Editing a minibinder against 8-oxo-dGTP diphosphatase

The starting design was a 63-residue, three-helix minibinder set against an 8-oxo-dGTP diphosphatase from Actinomycetota. All structures and binding outcomes here were computed, not measured.

Target sequence: MTGVVVGAAIIRAGRVLAQQRSFPSECAGRWEFPGGRVEPGESERAAVVRECHEELGVAVSPGRLIGGDLPLANGMVLRVYTASLDDPASEPAAVEHRAVRWVAASELDELPWLDADLALLPDLRALLS

Starting design: REPLEAYLDIRGMNQLVRRHLREQGKSISQQTPEELDRIWRMLKAIVKARVARQRAAAAKKAA

Modelled complex:
Amino acid sequence: MTGVVVGAAIIRAGRVLAQQRSFPSECAGRWEFPGGRVEPGESERAAVVRECHEELGVAVSPGRLIGGDLPLANGMVLRVYTASLDDPASEPAAVEHRAVRWVAASELDELPWLDADLALLPDLRALLS
Amino acid sequence: REPLEAYLDIRGMNQLVRRHLREQGKSISQQTPEELDRIWRMLKAIVKARVARQRAAAAKKAA
């Protein structure tokens, strides 16, 4: 079975939440969307909820898949869902990362994204505009 | 049984590091980036070896 990794494009007020990695050294400073592998017995949407809680300390409601299957190394795919904060006043925290940032469409190209996440930017630009 | 290839992705490896530390009563936020880098490399080497063994076994079956 091909491995699936999910990601979350959390949207608030026309911006998407991005995370800046602190490790490993070859990825430090690069930006990504929150996510992780789908665990046994878990749906992709449930994995999105779990990972946002683990990585950011927030509760989200997943929406629709954007960008389709994004290729990863080793034959895996990344599948990114839109998401909204269950409590709009909650503030995502960089629990596992160097920083978090709410990024506008015009700012997307300013960040050094991981290669897989870079492929999603056209769909995000369309969504955020 | 977990598909190990997902752990070779950067987000899957994050999850594996988190699990490893949690088994020791620790969290990612408690470690320095240097400590996380060491744990990352150790776990990735283990996963890569297991994936290689699984692929070798599958190739023998396909022959």
């Amino acid at each position: 079975m091909t491995g699936v990794v999910v990601g979350a494009a959390i949207i608030r007020a026309g911006r998407v939440l991005a995370q800046q990695r602190s490790f490993p050294s070859e990825c430090a400073g690069r930006w990504e969307f929150p996510g992780g592998r789908v665990e046994p017995g878990e749906s992709e949407r449930a994995a999105v909820v779990r990972e946002c809680h683990e990585e950011l300390g927030v509760a989200v409601s997943p929406g629709r898949l954007i960008g389709g299957d994004l290729p990863l190394a080793n034959g895996m795919v990344l599948r990114v869902y839109t998401a909204s904060l269950d409590d709009p006043a909650s503030e995502p925290a960089a629990v596992e990362h160097r920083a978090v940032r709410w990024v506008a469409a015009s700012e997307l190209d300013e960040l050094p994204w991981l290669d897989a996440d870079l492929a999603l930017l056209p769909d995000l630009r369309a969504l955020l505009s | 049984r977990e598909p190990l290839e997902a752990y070779l992705d950067i987000r899957g490896m994050n999850q594996l590091v988190r699990r490893h530390l949690r088994e020791q009563g620790k969290s990612i936020s408690q470690q320095t980036p240097e400590e996380l880098d060491r744990i990352w490399r150790m776990l990735k080497a283990i996963v890569k070896a297991r994936v290689a063994r699984q692929r070798a076994a599958a190739a023998k079956k396909a022959a």

The binder's first helix lay against the target's Arg37, Asn74 and Met76. Its second helix reached into an acidic region, where binder Arg11 paired with target Glu32 and Asp117, and binder Arg18 with target Glu51, Glu54, Glu55 and Glu96. The following loop and third helix covered the target loop running from Phe23 to Glu26. Each design below was made from, and compared with, the best one so far, called the parent.

The Trp40→His design was predicted to be about as good a binder as the parent. In the third helix, histidine rested against the target's Phe23 and Pro24 as tryptophan had, suggesting that a smaller ring was enough. The binder's neighbouring Arg41 lost its bonds to target Ser25 and Glu26 at no evident cost. Trp40 stayed.

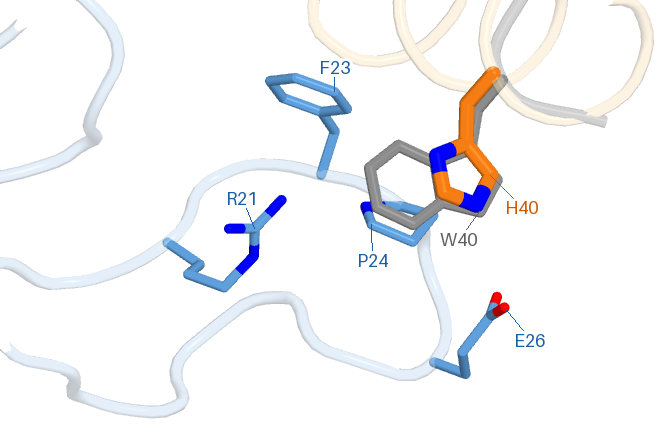
Trp40→His, with the old side chain in gray, the new one in orange, and target Arg21, Phe23, Pro24 and Glu26 in blue. Here and below, any dashes link polar atoms that lie close in one sampled model; the discussion ignores those that don't recur across predictions.

The Asp9→Pro edit spared modelled affinity for the target. In the loop between the first two helices, either residue touched the target's Val5, Leu72 and Met76. These hydrophobic partners probably had little use for aspartate's charge. The edit was not carried forward.

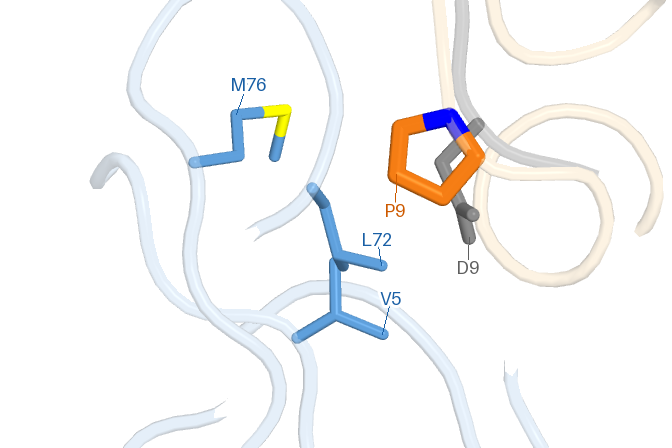
Asp9→Pro beside target Val5, Leu72 and Met76.

Introduced into the parent, Arg11→Leu produced a large loss in predicted binding. Besides its salt bridges, arginine had hydrogen-bonded to the backbone of target Phe33 and lain against Val5, Gly35 and Leu78. The variant could not be placed reliably on the target, so its contacts were unknown. A likely cause was that leucine, shorter and nonpolar, could replace none of those polar bonds.

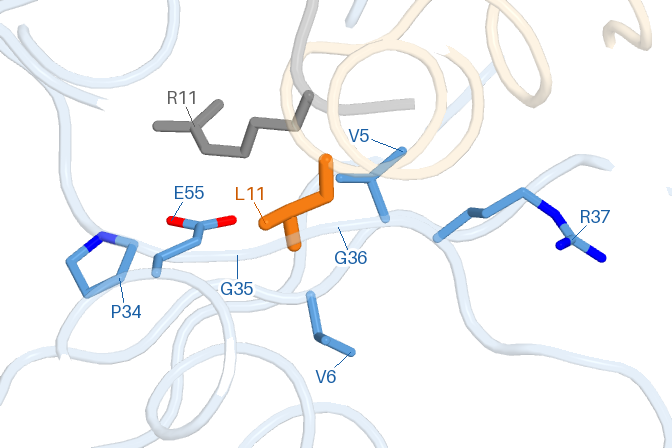
Arg11→Leu laid onto the parent's pose, near target Val5, Gly35, Gly36 and Arg37.

The Arg18→Asp design was computed to be a worse binder than the parent. The salt bridges to the target's glutamate cluster disappeared, and aspartate put a negative charge close to target Glu96. Further along the second helix, binder Arg22 also lost its pairing with target Glu54. Attraction had apparently given way to repulsion, and Arg18 was retained.

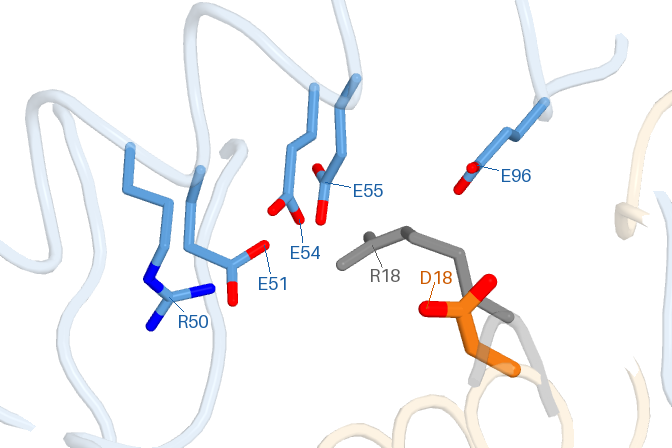
Arg18→Asp among target Arg50, Glu51, Glu54, Glu55 and Glu96.

The Ala6→Val edit boosted predicted affinity. Alanine, in the first helix, had touched only the target's Arg37, while valine kept that contact and reached Met76 as well. The extra carbons plausibly covered more nonpolar surface. This design became the parent.

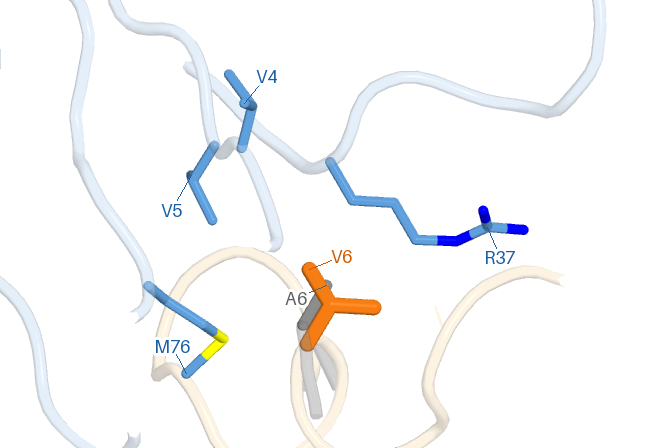
Ala6→Val with target Val4, Val5, Arg37 and Met76.

In the new parent, Arg41→His produced no net change in modelled binding. This third-helix arginine had formed a hydrogen bond to target Ser25 and a salt bridge to Glu26, whereas histidine simply hydrogen-bonded to Glu26. A full positive charge seemed dispensable here. The parent was unchanged.

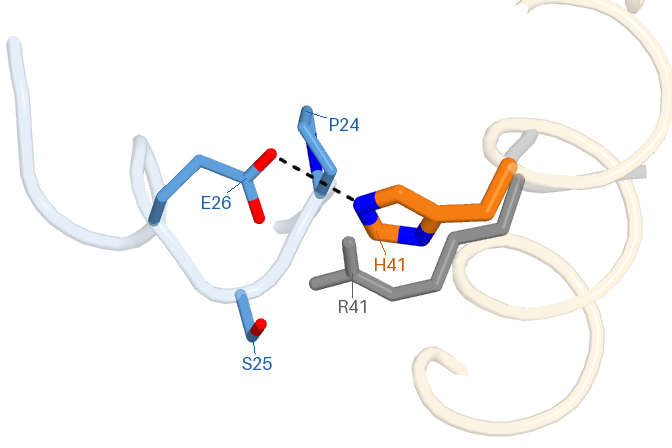
Arg41→His next to target Pro24, Ser25 and Glu26.

The Asn14→His design was predicted to be a better binder than the parent. In the parent's second helix, asparagine had hydrogen-bonded to target Arg21 and touched Phe23. Histidine did both, and also leaned against Arg21 and hydrogen-bonded to target Glu96. Its ring may have suited this spot by combining polar nitrogens with a flat packing face. His14 joined Val6 in the parent.

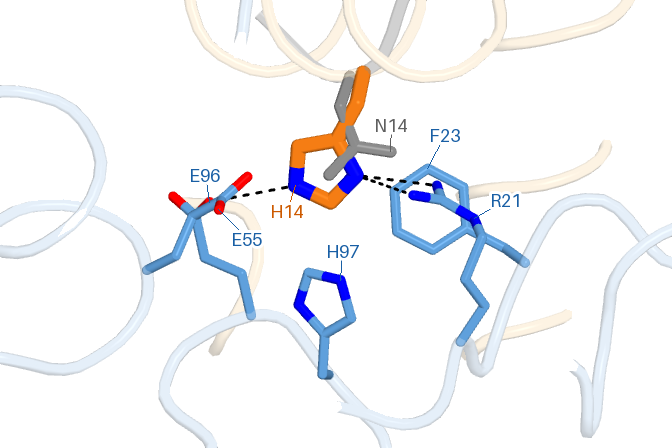
Asn14→His among target Arg21, Phe23, Glu55, Glu96 and His97.

The paired edits Pro33→Tyr/Arg55→His severely compromised computed affinity. Both lay in the third helix. Proline had only grazed the target's Ser22 and Phe23, and tyrosine settled against Ser22. Arginine had brushed target Asn74, and histidine found no lasting partner. Elsewhere, binder Arg18 took over from Arg22 in pairing with target Glu54. These shifts did not explain so large a drop, and neither edit could be blamed alone. Both were dropped.

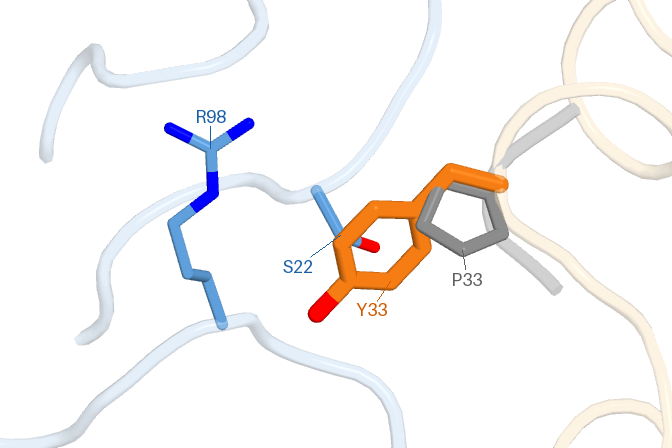
Pro33→Tyr near target Ser22 and Arg98.

Placed in the parent, Arg11→Asp produced a steep loss in predicted binding. Aspartate touched the target's Val5 and Gly36 and hydrogen-bonded to the backbone of Arg37, but the links to Glu32, Asp117 and Phe33 were gone. Binder His14 also let go of target Arg21. A short acid was probably a poor match for a site with acids at its far end.

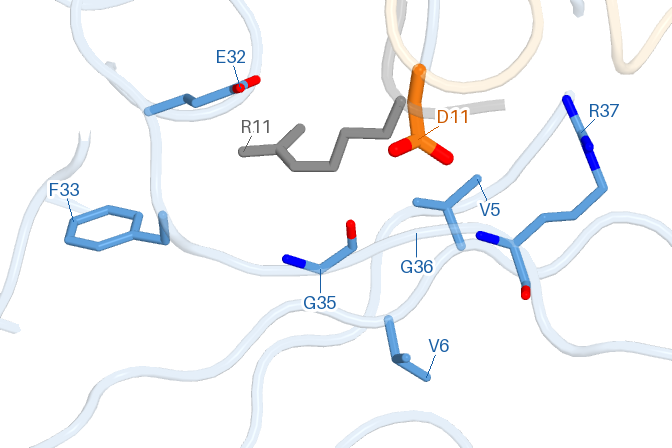
Arg11→Asp with target Val5, Glu32, Phe33, Gly36 and Arg37.

The Val6→Phe/Arg41→His design was modelled as a better binder than the parent. Phenylalanine kept valine's contact with target Met76 and exchanged Arg37 for Gly3, whose lack of a side chain may have left room for the ring. His41 hydrogen-bonded to target Glu26, where this parent's arginine had held no stable contact. Since Arg41→His alone had been neutral, Phe6 was the likelier contributor, although it was never tested separately. Both edits were carried forward.

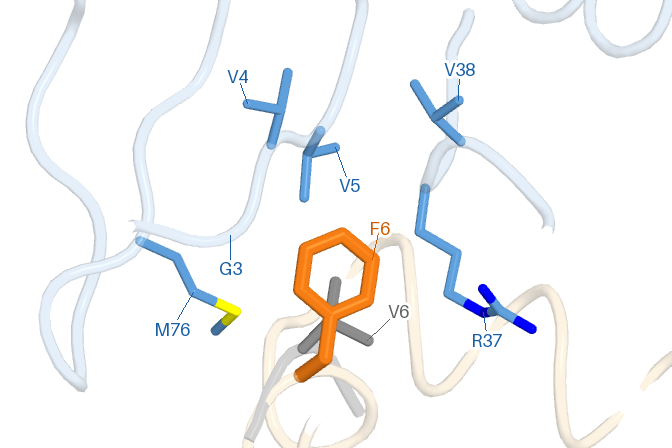
Val6→Phe beside target Gly3, Val5, Arg37 and Met76.

The Ile28→Arg edit sharply compromised predicted affinity. From the loop after the second helix, isoleucine had nestled against the target's Phe23 and Glu96. Arginine stayed against Glu96 and hydrogen-bonded to the target backbone at Val95 and Glu96, but left Phe23. Binder Phe6 also lost touch with target Gly3. The new polar bonds apparently could not make up for the lost hydrophobic packing.

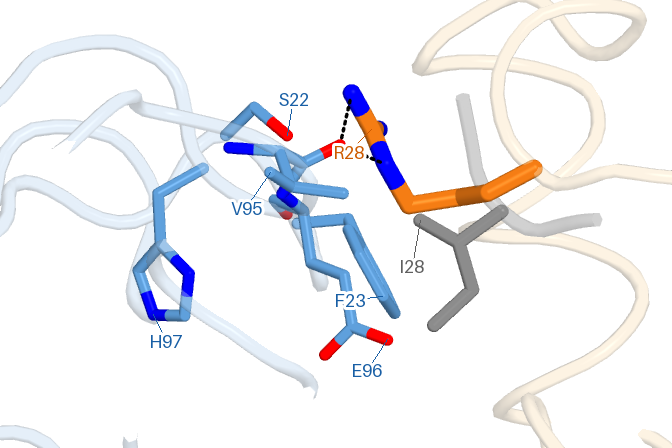
Ile28→Arg with target Phe23, Val95, Glu96 and His97.

At the same position, Ile28→Val produced no net change in computed binding. Valine, one carbon smaller, still met both Phe23 and Glu96 of the target, supporting the idea that nonpolar contact mattered more here than exact size. The parent kept isoleucine.

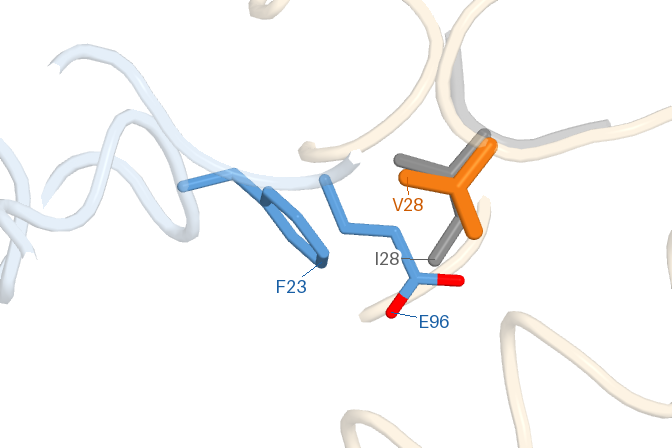
Ile28→Val beside target Phe23 and Glu96.

The Pro33→His design was predicted to be a worse binder than the parent. Both residues lay against target Ser22, so the local contacts offered no explanation, though binder Arg11 lost some packing against target Glu32. Proline's compact, rigid ring may have helped shape the start of the third helix, which would also fit the earlier design containing tyrosine there. Pro33 stayed.

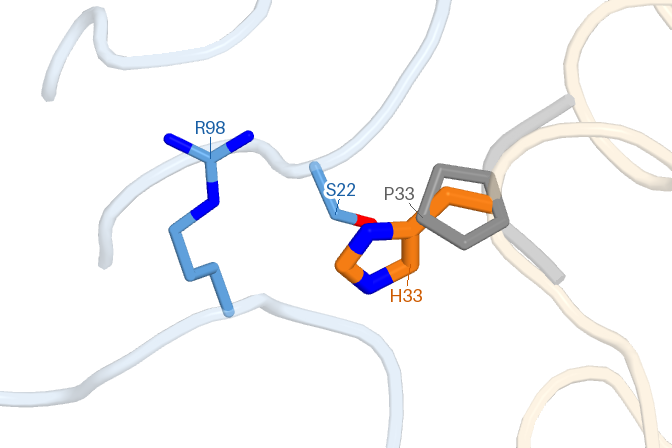
Pro33→His near target Ser22 and Arg98.

Together, Tyr7→Phe/Arg11→Tyr spared modelled affinity. Phe7 still rested on target Arg37 but, lacking the hydroxyl, lost the hydrogen bond to it. Tyr11 gave up arginine's salt bridges, yet touched the target's Val5 and Leu72 and hydrogen-bonded to Asp117. Unlike leucine or aspartate, tyrosine may have been able to span the nonpolar stretch and still deliver a donor to that acid. New contacts from binder Phe6 to target Asn74 and Gly75 could also have compensated. Neither edit was kept.

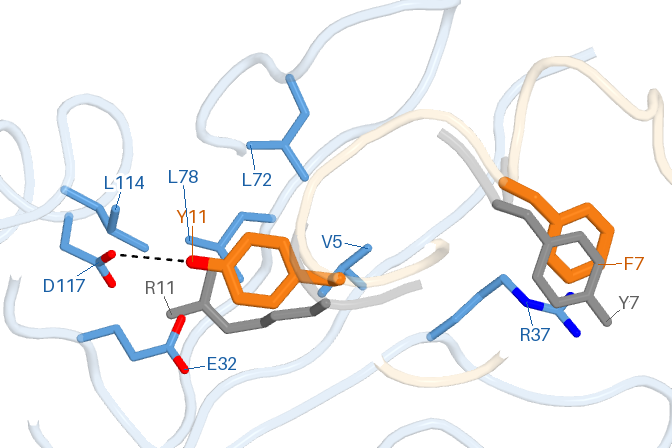
Tyr7→Phe/Arg11→Tyr among target Val5, Glu32, Arg37, Leu72 and Asp117.

Introduced into the parent, Asp9→Met left predicted binding about where it was. Aspartate had touched target Met76, while methionine made no consistent contact. The first helix traded partners: binder Phe6 left target Gly3 and Met76, as binder Leu4 and Tyr7 picked up target Leu72. These changes may have cancelled out, and Asp9 remained.

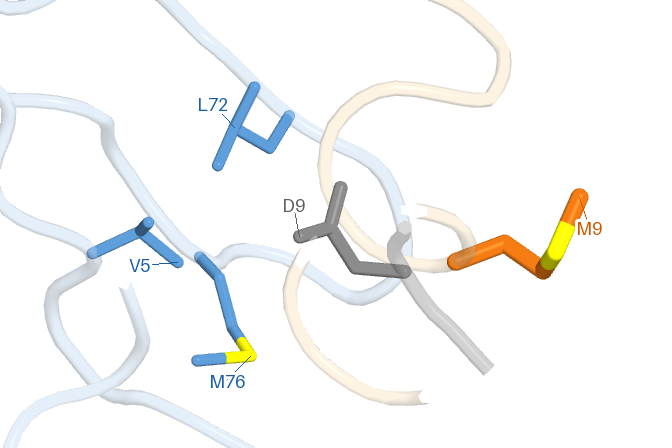
Asp9→Met with target Val5, Leu72 and Met76.

The Glu5→Gly design was computed to bind about as well as the parent. This first-helix glutamate had only skimmed the target's Asn74 and Met76, so there was probably little to lose when glycine held on to neither. Binder Asp9 gained contact with target Leu72, and binder Arg11 lost its salt bridge to target Glu32 while keeping the one to Asp117. The edit was not adopted.

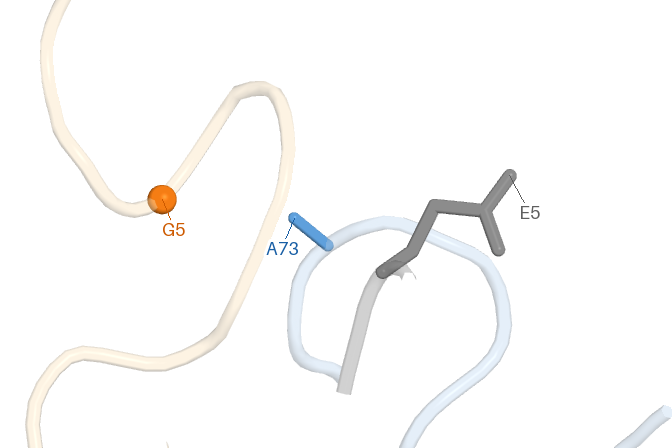
Glu5→Gly near target Ala73, with the old binder laid onto the new pose.

The best design of the series carried Ala6→Phe/Asn14→His/Arg41→His relative to the start. It ranked far above the starting design in predicted binding, and its interface was modelled with confidence.

Final design: REPLEFYLDIRGMHQLVRRHLREQGKSISQQTPEELDRIWHMLKAIVKARVARQRAAAAKKAA

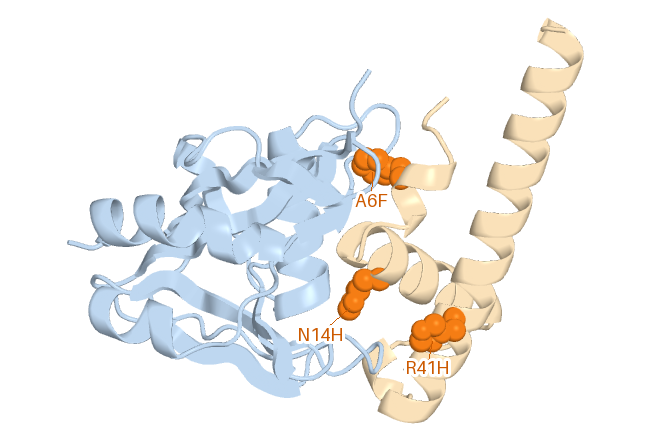
The whole final complex, with the target in pale blue, the binder in pale orange, and binder Phe6, His14 and His41 as orange spheres.

Overall, the predictions favored a second helix that answered the target's acids. Binder position 11 did best with a long hydrogen-bond donor able to reach target Asp117: arginine, or tyrosine in the design that also had Phe7. Position 18 favored arginine facing the glutamate cluster, and position 14 favored histidine bridging target Arg21 and Glu96 beside Phe23. Around that polar centre, they favored nonpolar packing, with a side chain larger than alanine at position 6 against target Met76, and isoleucine or valine at 28 against target Phe23. Proline was preferred at 33.

Binder positions 5, 9, 40 and 41 tolerated the replacements tried. The edits to avoid, by these predictions, were aspartate at 11 or 18, leucine at 11, arginine at 28, and a bulky aromatic ring in place of the binder's Pro33.